Tuning a nanobody against a DUF3221 protein

The target was a DUF3221 domain-containing protein from Bacillaceae, possibly one domain of it: MKKKYNLLLILFISSLLFACNTEDVKSIDEREVYVTFRGTIAKMITDDRAIVHWEEGGRTHRILVDLSVNSAVTFQVGDEVVVGYDGEIKESDPAQINTLSVELVD

The starting nanobody was: DVQLQESGGGSVQAGGSLTLSCTASGLISRILLMGWYRQAPGKERELIATIFSDGTPIYKDSVQGRFIITRDNTGDNTKSTVTLQMNRLKPEDTAVYYCNTDDLITGKETWGQGTRVTVSS

Folding the sequences together gives this model.
């Protein structure tokens, strides 16, 4: 009966599409989406978010950073950090980024 | 200086809703972070909801999905009003709620006088 095979064909096609999509997504993350800056934690916000001050060219940039990406470290105001993100900055003040990494600077 | 006018609060049964309001006026043409802290008896004051000048909210996880903060910057550089809609209130939400503004350039904070919220079981 044609109806039984049509359901099986739909399931097979869906599986193939998932596999192909997974491989395409990985290639983007390897080379061009990781940028860093060095800053100082200026204000703790709730639930491991913080405002980090990035001093550049005599200006203070205020960046909202997700500290939970590095849960092994207890961060506090005054810590100097290196913050990694995907190169995209949402224009606001504080500016918003997709935080990829945060490391203490000793 | 910044002046704060708080309103709302009161007593409700668990599961009820309340709305808090806070209007900031004065030197508010600068970038301000506005929101609410709360302090329960015997506990430290905690930030529960804050909102950027562009309307982007940040919530403490314990109130996420129940509380809604919004910001209206009408009055062109003279007033900002934030509203906290508190839904599905629980007895552990009982606290004094303080409006706070933070001038992110200077770090100067302004605090409201506090608004009591009581949630009975």
């Amino acid at each position: 009966m044609k109806k039984k095979y049509n359901l099986l064909l739909i399931l097979f096609i869906s599986s193939l599409l998932f596999a192909c999509n997974t491989e395409d997504v990985k290639s983007i993350d390897e080379r061009e989406v990781y940028v860093t800056f060095r800053g100082t934690i200026a204000k703790m916000i709730t639930d491991d978010r913080a405002i980090v001050h990035w001093e550049e060219g005599g200006r203070t940039h205020r960046i909202l950073v997700d500290l939970s990406v590095n849960s092994a470290v207890t961060f506090q105001v005054g810590d100097e950090v290196v913050v990694g993100y995907d190169g995209e900055i949402k224009e606001s003040d504080p500016a918003q980024i997709n935080t990829l990494s945060v490391e203490l600077v000793d | 200086d910044v002046q704060l006018q708080e309103s709302g609060g009161g007593s409700v049964q668990a599961g009820g809703s309340l709305t808090l309001s806070c209007t900031a006026s004065g030197l508010i043409s600068r970038i301000l972070l506005m929101g609410w802290y709360r302090q329960a008896p015997g506990k430290e004051r905690e930030l529960i909801a804050t909102i950027f000048s562009d309307g982007t909210p940040i919530y403490k996880d314990s109130v996420q999905g129940r509380f809604i903060i919004t910001r209206d910057n009408t009055g062109d550089n003279t007033k900002s009003t934030v509203t906290l809609q508190m839904n599905r209130l629980k007895p552990e939400d009982t606290a004094v709620y303080y409006c706070n503004t933070d001038d992110l350039i200077t770090g100067k904070e302004t605090w409201g006088q506090g608004t009591r919220v009581t949630v009975s079981s």

Residues are numbered sequentially along each chain, not by an antibody scheme. All structures and binding changes here were computed, not observed.

The site spanned target strands carrying Lys43, Ile45, Thr46, Arg49, Ile51, Arg62, Leu64 and Gln96, plus loops holding Asp47 and Ser92 to Pro94. The binder met it with CDR2, CDR3 and some framework. Each candidate was compared with the parent, the best design so far, and its mutations were kept only where noted.

The first candidate was p.Asp54Leu + p.Ile105Val. Binder Asp54, in CDR2, grazed target Ser92, and Ile105, in CDR3, grazed target Arg62. Relative to the parent, the pair was likely detrimental to binding. It had no reliable pose, so contacts could not explain why.

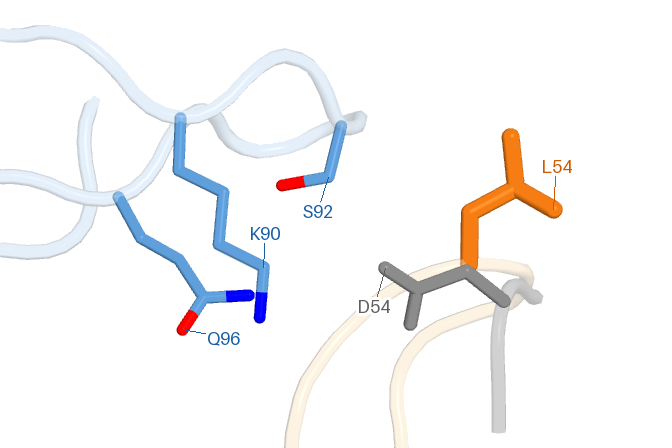
p.Asp54Leu near target Lys90, Ser92 and Gln96, with the old side chain gray, the new one orange and target residues blue. Each close-up shows one of several predicted models, with close polar atoms joined by dashes; the text goes by what most predictions agree on, which may be fewer bonds.

Next came p.Phe52Tyr + p.Tyr59Asp, both in CDR2. Phe52 rested on target Pro94 and Gln96, and Tyr59 made a backbone hydrogen bond to target Arg49. Modelling suggested far poorer binding, with no dependable pose. Either a hydroxyl in a greasy spot or another acid near target Asp47 might have been responsible.

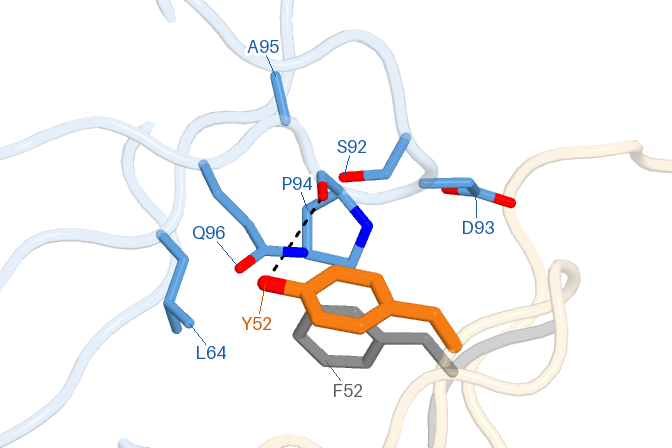
p.Phe52Tyr beside target Leu64, Pro94 and Gln96.

p.Phe52Met + p.Leu104Ile changed the same ring and a CDR3 leucine lying against target Ile51, Arg62 and Pro94. The pair was predicted to leave affinity about the same. Met52 kept both of the ring's contacts, suggesting a flexible hydrophobe could stand in. Ile104 held only Arg62, while binder Leu33 picked up target Lys43.

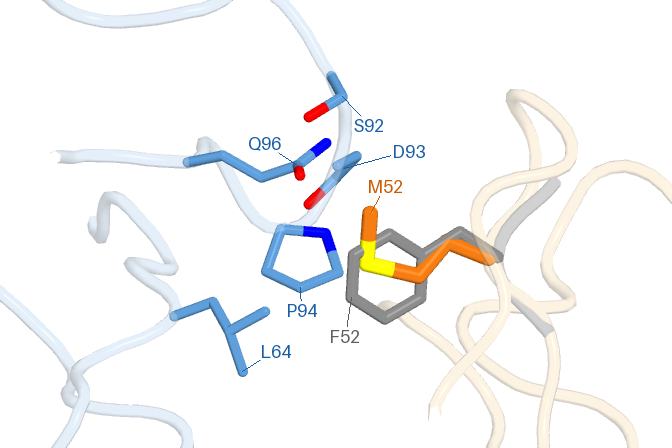
p.Phe52Met beside target Pro94 and Gln96.

In p.Thr56Met + p.Tyr59Leu, CDR2 gave up the Arg49-bonded tyrosine and a threonine that brushed target Lys90 and Gln96. The prediction was an upgrade to binding, and this became the parent. Met56 packed against Gln96, plausibly thanks to its longer reach, while Leu59 skimmed target Thr46 and Asp47. Contacts shifted elsewhere too, including loss of binder Lys60's salt bridge to Asp47, so neither mutation could claim the gain alone.

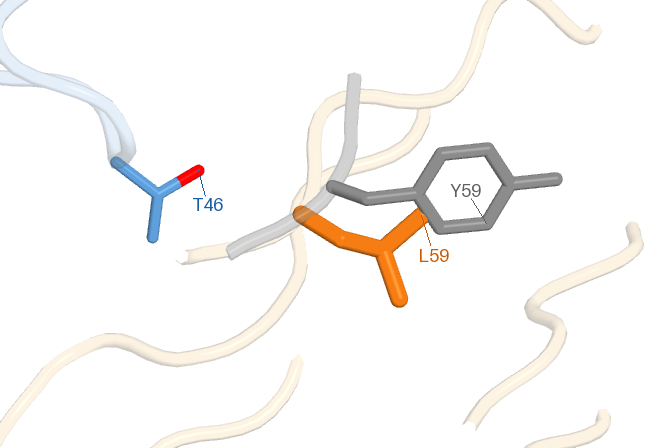
p.Tyr59Leu next to target Thr46.

p.Leu32Tyr + p.Asp54Ser altered a CDR1 and a CDR2 residue, neither in steady contact with the target. In the model this looked like an improvement, and both were carried forward. Tyr32 lay against target Arg62 and Asp93 and hydrogen-bonded to Asp93. Ser54 touched Asp93 and bonded to its backbone, and binder Lys60 regained its salt bridge. Two hydroxyls probably suited this acidic loop better than a leucine and a like-charged aspartate.

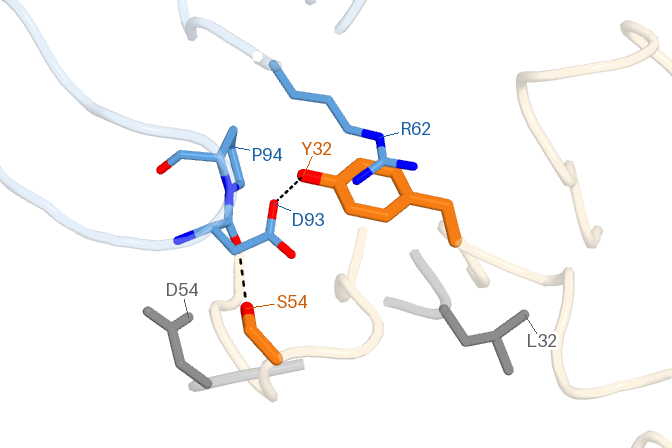
p.Leu32Tyr + p.Asp54Ser around target Arg62, Asp93 and Pro94.

p.Tyr32Phe + p.Met56Thr removed the hydroxyl bonded to Asp93 and the methionine now covering target Pro94 and Gln96. This pushed predicted binding sharply downward. Phe32 still packed against Arg62 and Asp93 but could not hydrogen-bond, and the shorter Thr56 only skimmed the loop. Either loss could have mattered.

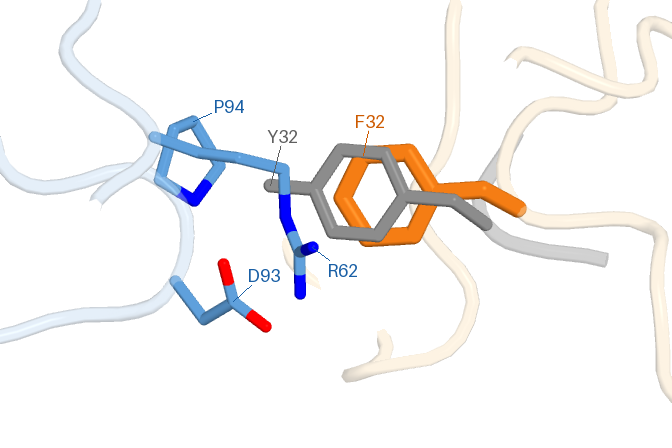
p.Tyr32Phe facing target Arg62, Asp93 and Pro94.

p.Tyr32Leu + p.Glu109Gly replaced that tyrosine along with a CDR3 glutamate salt-bridged to target Lys43. The pair was likely very detrimental to binding. Leu32 kept the packing without the hydrogen bond, and Gly109 made no lasting contact. Losing polar anchors on two parts of the site was a plausible cause.

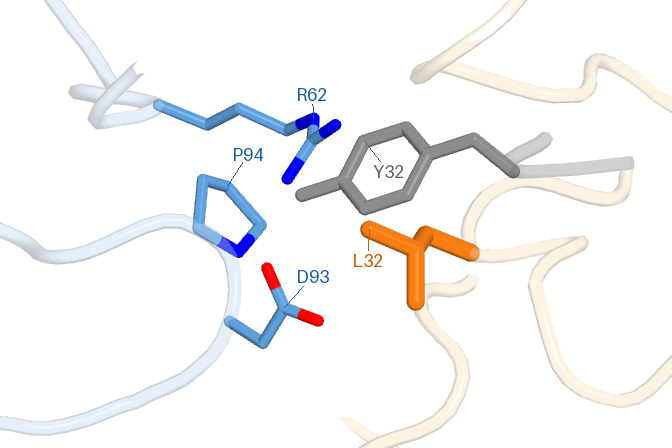
p.Tyr32Leu facing target Arg62, Asp93 and Pro94.

p.Tyr32Val changed only the residue spanning target Arg62 and Asp93. The calculation suggested much poorer binding. Valine, apparently too short, held neither partner. Binder Ser54 also lost its packing on Asp93 and Lys60 its salt bridge, and a new hydrogen bond from binder Tyr37 to target Lys43 did not compensate.

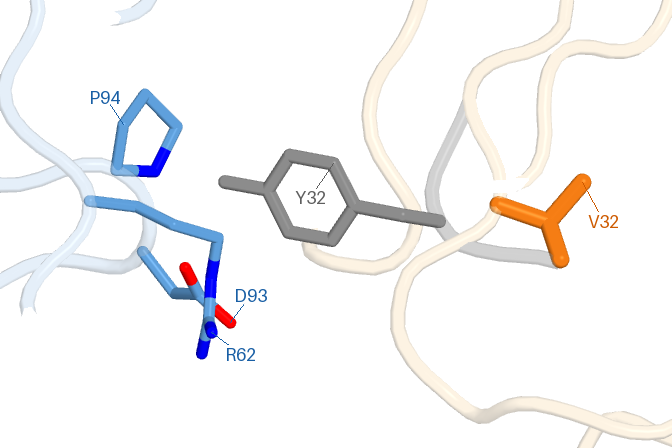
p.Tyr32Val near target Arg62, Asp93 and Pro94.

p.Lys108Glu reversed the charge of a CDR3 residue with no steady target contact. It was predicted to enhance affinity and became the parent. Glu108 made no steady contact either, but binder Leu104 gained packing on target Ala42 and Ile51. The effect may have been indirect, through loop shape or longer-range electrostatics; the contacts did not settle it.

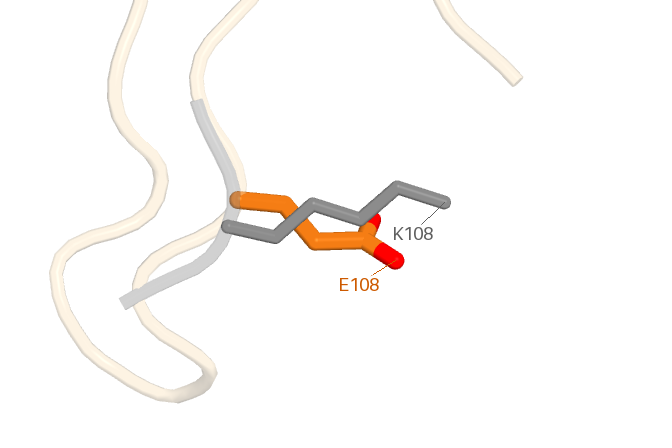
p.Lys108Glu, with no target residue close enough to draw.

p.Asp103Gly stripped the side chain from another CDR3 residue that stood clear of the target. It came out as a neutral mutation for predicted binding. Gly103 also stayed clear, and binder Leu104 lost only Ala42. This aspartate seemed dispensable.

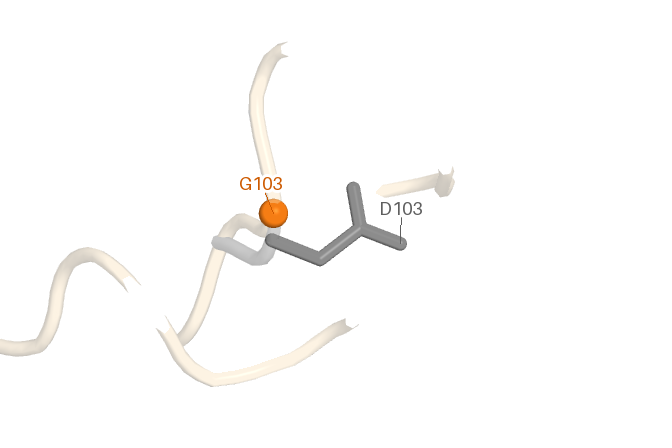
p.Asp103Gly, with no target residue in drawing range.

p.Met56Leu + p.Glu109Gln made conservative swaps at the methionine on target Pro94 and Gln96 and the glutamate paired with target Lys43. The modelled mutant looked like a step backward. Leu56 reached only Pro94, Gln109 merely brushed Lys43, and binder Leu104 lost its packing on Ala42, Lys43 and Ile51. Shorter reach, the missing charge or both could account for it.

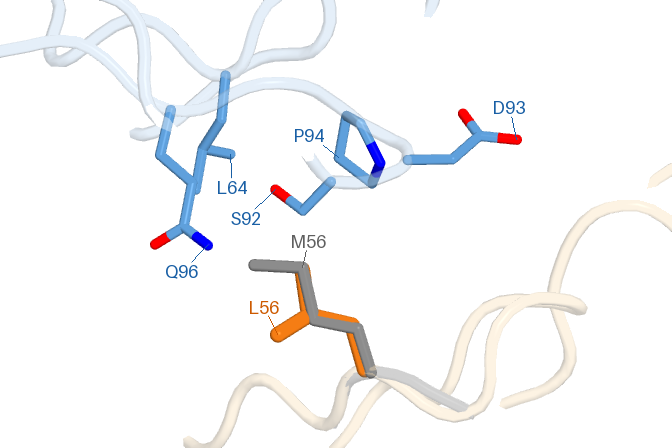
p.Met56Leu beside target Pro94 and Gln96.

p.Pro57Ile + p.Gly107Asp involved a CDR2 and a CDR3 position, neither in stable contact with the target. Predicted binding went essentially nowhere. Ile57 stayed off the surface and Asp107 grazed target His53. Binder Tyr37 and Leu104 gained hydrogen bonds, while Leu104 shed some packing and Leu59 lost a backbone bond to target Arg49, so the changes may have cancelled.

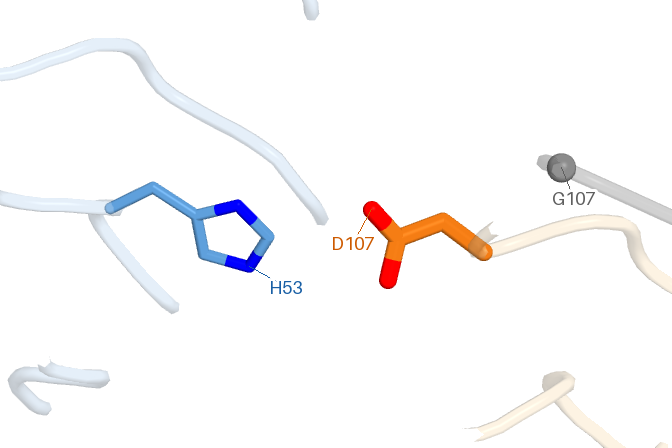
p.Gly107Asp near target His53.

In p.Ser54Ala + p.Ile105Asp, the outgoing serine was bonded to the backbone of target Asp93, and the isoleucine lightly touched target Arg62. The combination was likely detrimental to binding. Asp105 formed a salt bridge with Arg62, but Ala54, lacking a hydroxyl, hardly met Asp93. An exposed ion pair pays heavily to shed water and may not have repaid the lost bond.

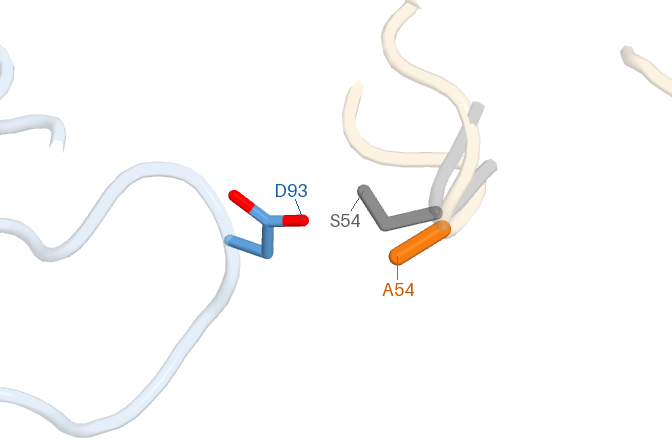
p.Ser54Ala next to target Asp93.

p.Leu33Trp + p.Leu104Ile changed two leucines, one in CDR1 against target Lys43 and one in CDR3 against Ala42, Lys43 and Ile51. The model suggested poorer binding. Trp33 kept Lys43, but Ile104 only grazed Arg62, and binder Glu109 lost its salt bridge. Tryptophan may have crowded the lysine, or the branched isoleucine may have fitted badly, though an earlier pairing had tolerated it.

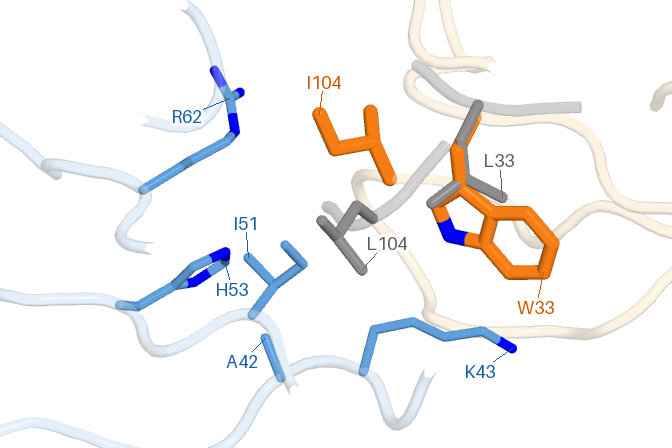
p.Leu33Trp + p.Leu104Ile among target Ala42, Lys43, Ile51 and Arg62.

p.Phe52Tyr + p.Glu109Ile altered the ring now lying on target Ile51 and Pro94 and the glutamate bridging to target Lys43. It was predicted to reduce affinity greatly, and no trustworthy pose emerged. Tyr52 had now appeared in two such candidates, casting suspicion on its hydroxyl, but removing the Glu109 charge could also have been responsible.

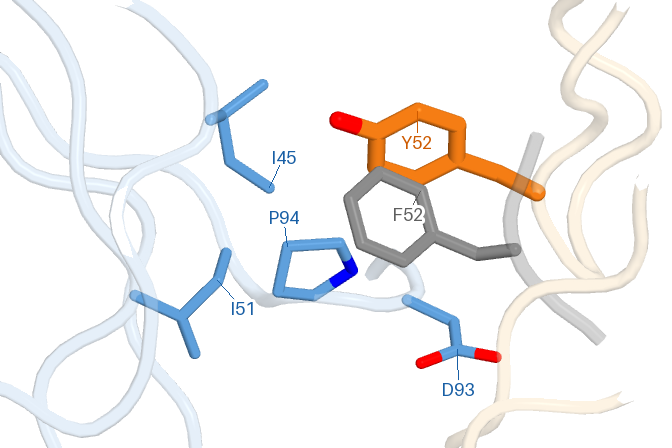
p.Phe52Tyr near target Ile45, Ile51 and Pro94.

p.Phe52Trp + p.Asp102Lys enlarged the same ring and reversed a CDR3 acid that packed and paired with target Lys43. This was a large downgrade to computed binding, again without a reliable pose. Crowding at position 52 and repulsion between two lysines were both plausible, and could not be separated.

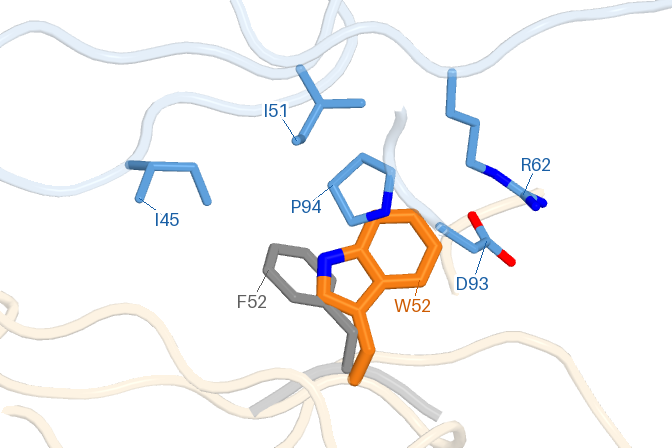
p.Phe52Trp overlaid on the parent's pose, near target Ile45, Ile51 and Pro94.

p.Tyr32Phe, this time alone, deleted just the hydroxyl bonded to target Asp93. In the prediction it looked like a big step backward. Phe32 kept only Arg62, and binder Leu104 slipped off Ala42 and Ile51. With nothing else mutated, this pointed to the hydroxyl, and probably its hydrogen bond, as a key anchor.

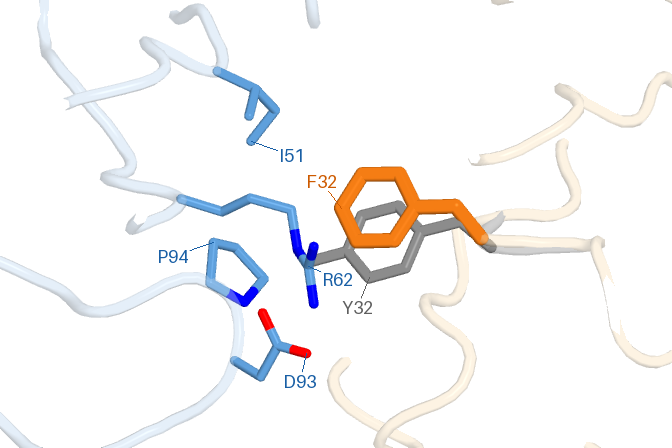
p.Tyr32Phe near target Ile51, Arg62 and Asp93.

p.Met56Lys put a charge where methionine covered target Pro94 and Gln96. It drove predicted binding steeply downward. Lys56 only skimmed those residues and Leu64, and binder Lys60 lost its bridge to target Asp47. Lysine is long enough, so the position appeared to need nonpolar character as well as reach.

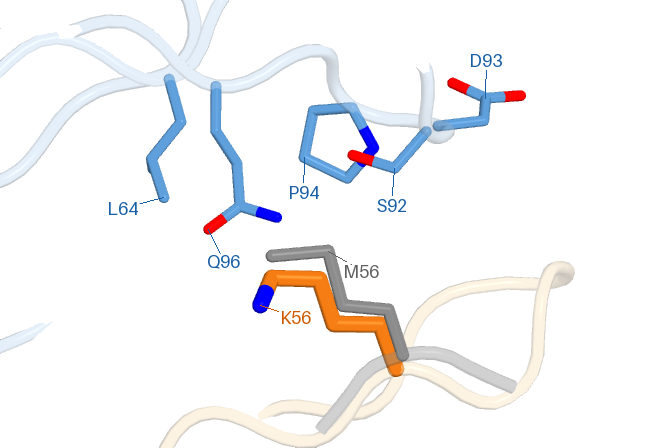
p.Met56Lys beside target Leu64, Pro94 and Gln96.

p.Tyr32His put a different polar ring in place of the one on target Arg62 and Asp93. Relative to the parent, it was likely highly detrimental to binding. His32 made no steady contact, and binder Ser54 and Leu104 lost packing. Histidine can donate a hydrogen bond, but probably could not reach as far as tyrosine's hydroxyl.

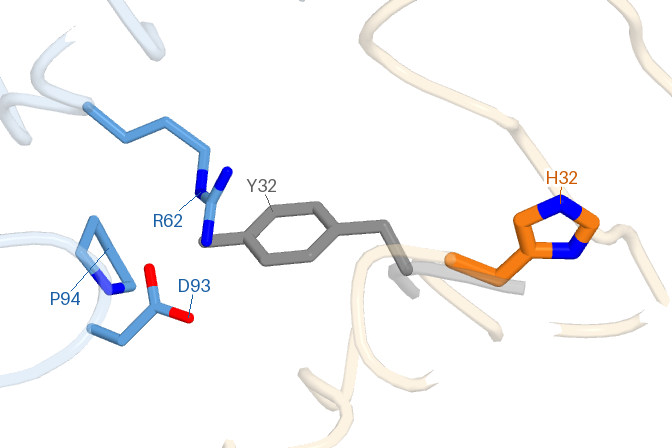
p.Tyr32His near target Arg62, Asp93 and Pro94.

The best design overall carried p.Leu32Tyr + p.Asp54Ser + p.Thr56Met + p.Tyr59Leu + p.Lys108Glu. It was predicted to bind far better than the start, with moderate confidence in its interface.

Its sequence was: DVQLQESGGGSVQAGGSLTLSCTASGLISRIYLMGWYRQAPGKERELIATIFSSGMPILKDSVQGRFIITRDNTGDNTKSTVTLQMNRLKPEDTAVYYCNTDDLITGEETWGQGTRVTVSS

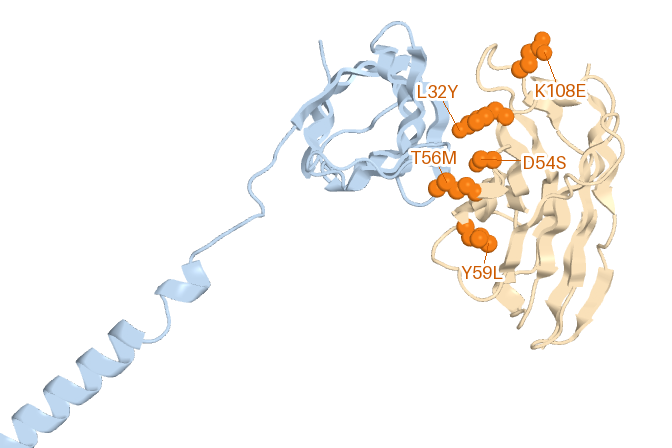
The final complex, target pale blue and binder pale orange, with side chains that differ from the start as orange spheres.

For this target, the predictions favored hydrogen-bond donors at the Asp93 loop. Binder Tyr32 had the clearest support, since phenylalanine, valine and histidine each fared far worse alone. Ser54 added a bond to the loop's backbone, though it was never tested separately. Beside target Pro94, the models preferred a long nonpolar Met56 and a moderately sized hydrophobe at 52, phenylalanine or perhaps methionine.

Around target Lys43, they favored the acids Asp102 and Glu109, with Leu33 and Leu104 packing alongside and Glu108 helping without direct contact. Binder Leu47 and Ile58 covered target Ile45, while Leu59, Lys60 and Asp61 held Arg49 and Asp47 through backbone bonds and a salt bridge. Binder positions 57, 103 and 107 seemed more forgiving.

The predictions argued most firmly against replacing Tyr32 or putting lysine at 56. On weaker evidence from paired mutations, they also discouraged larger rings at 52, losing the Ser54 hydroxyl, and removing either acid that met target Lys43.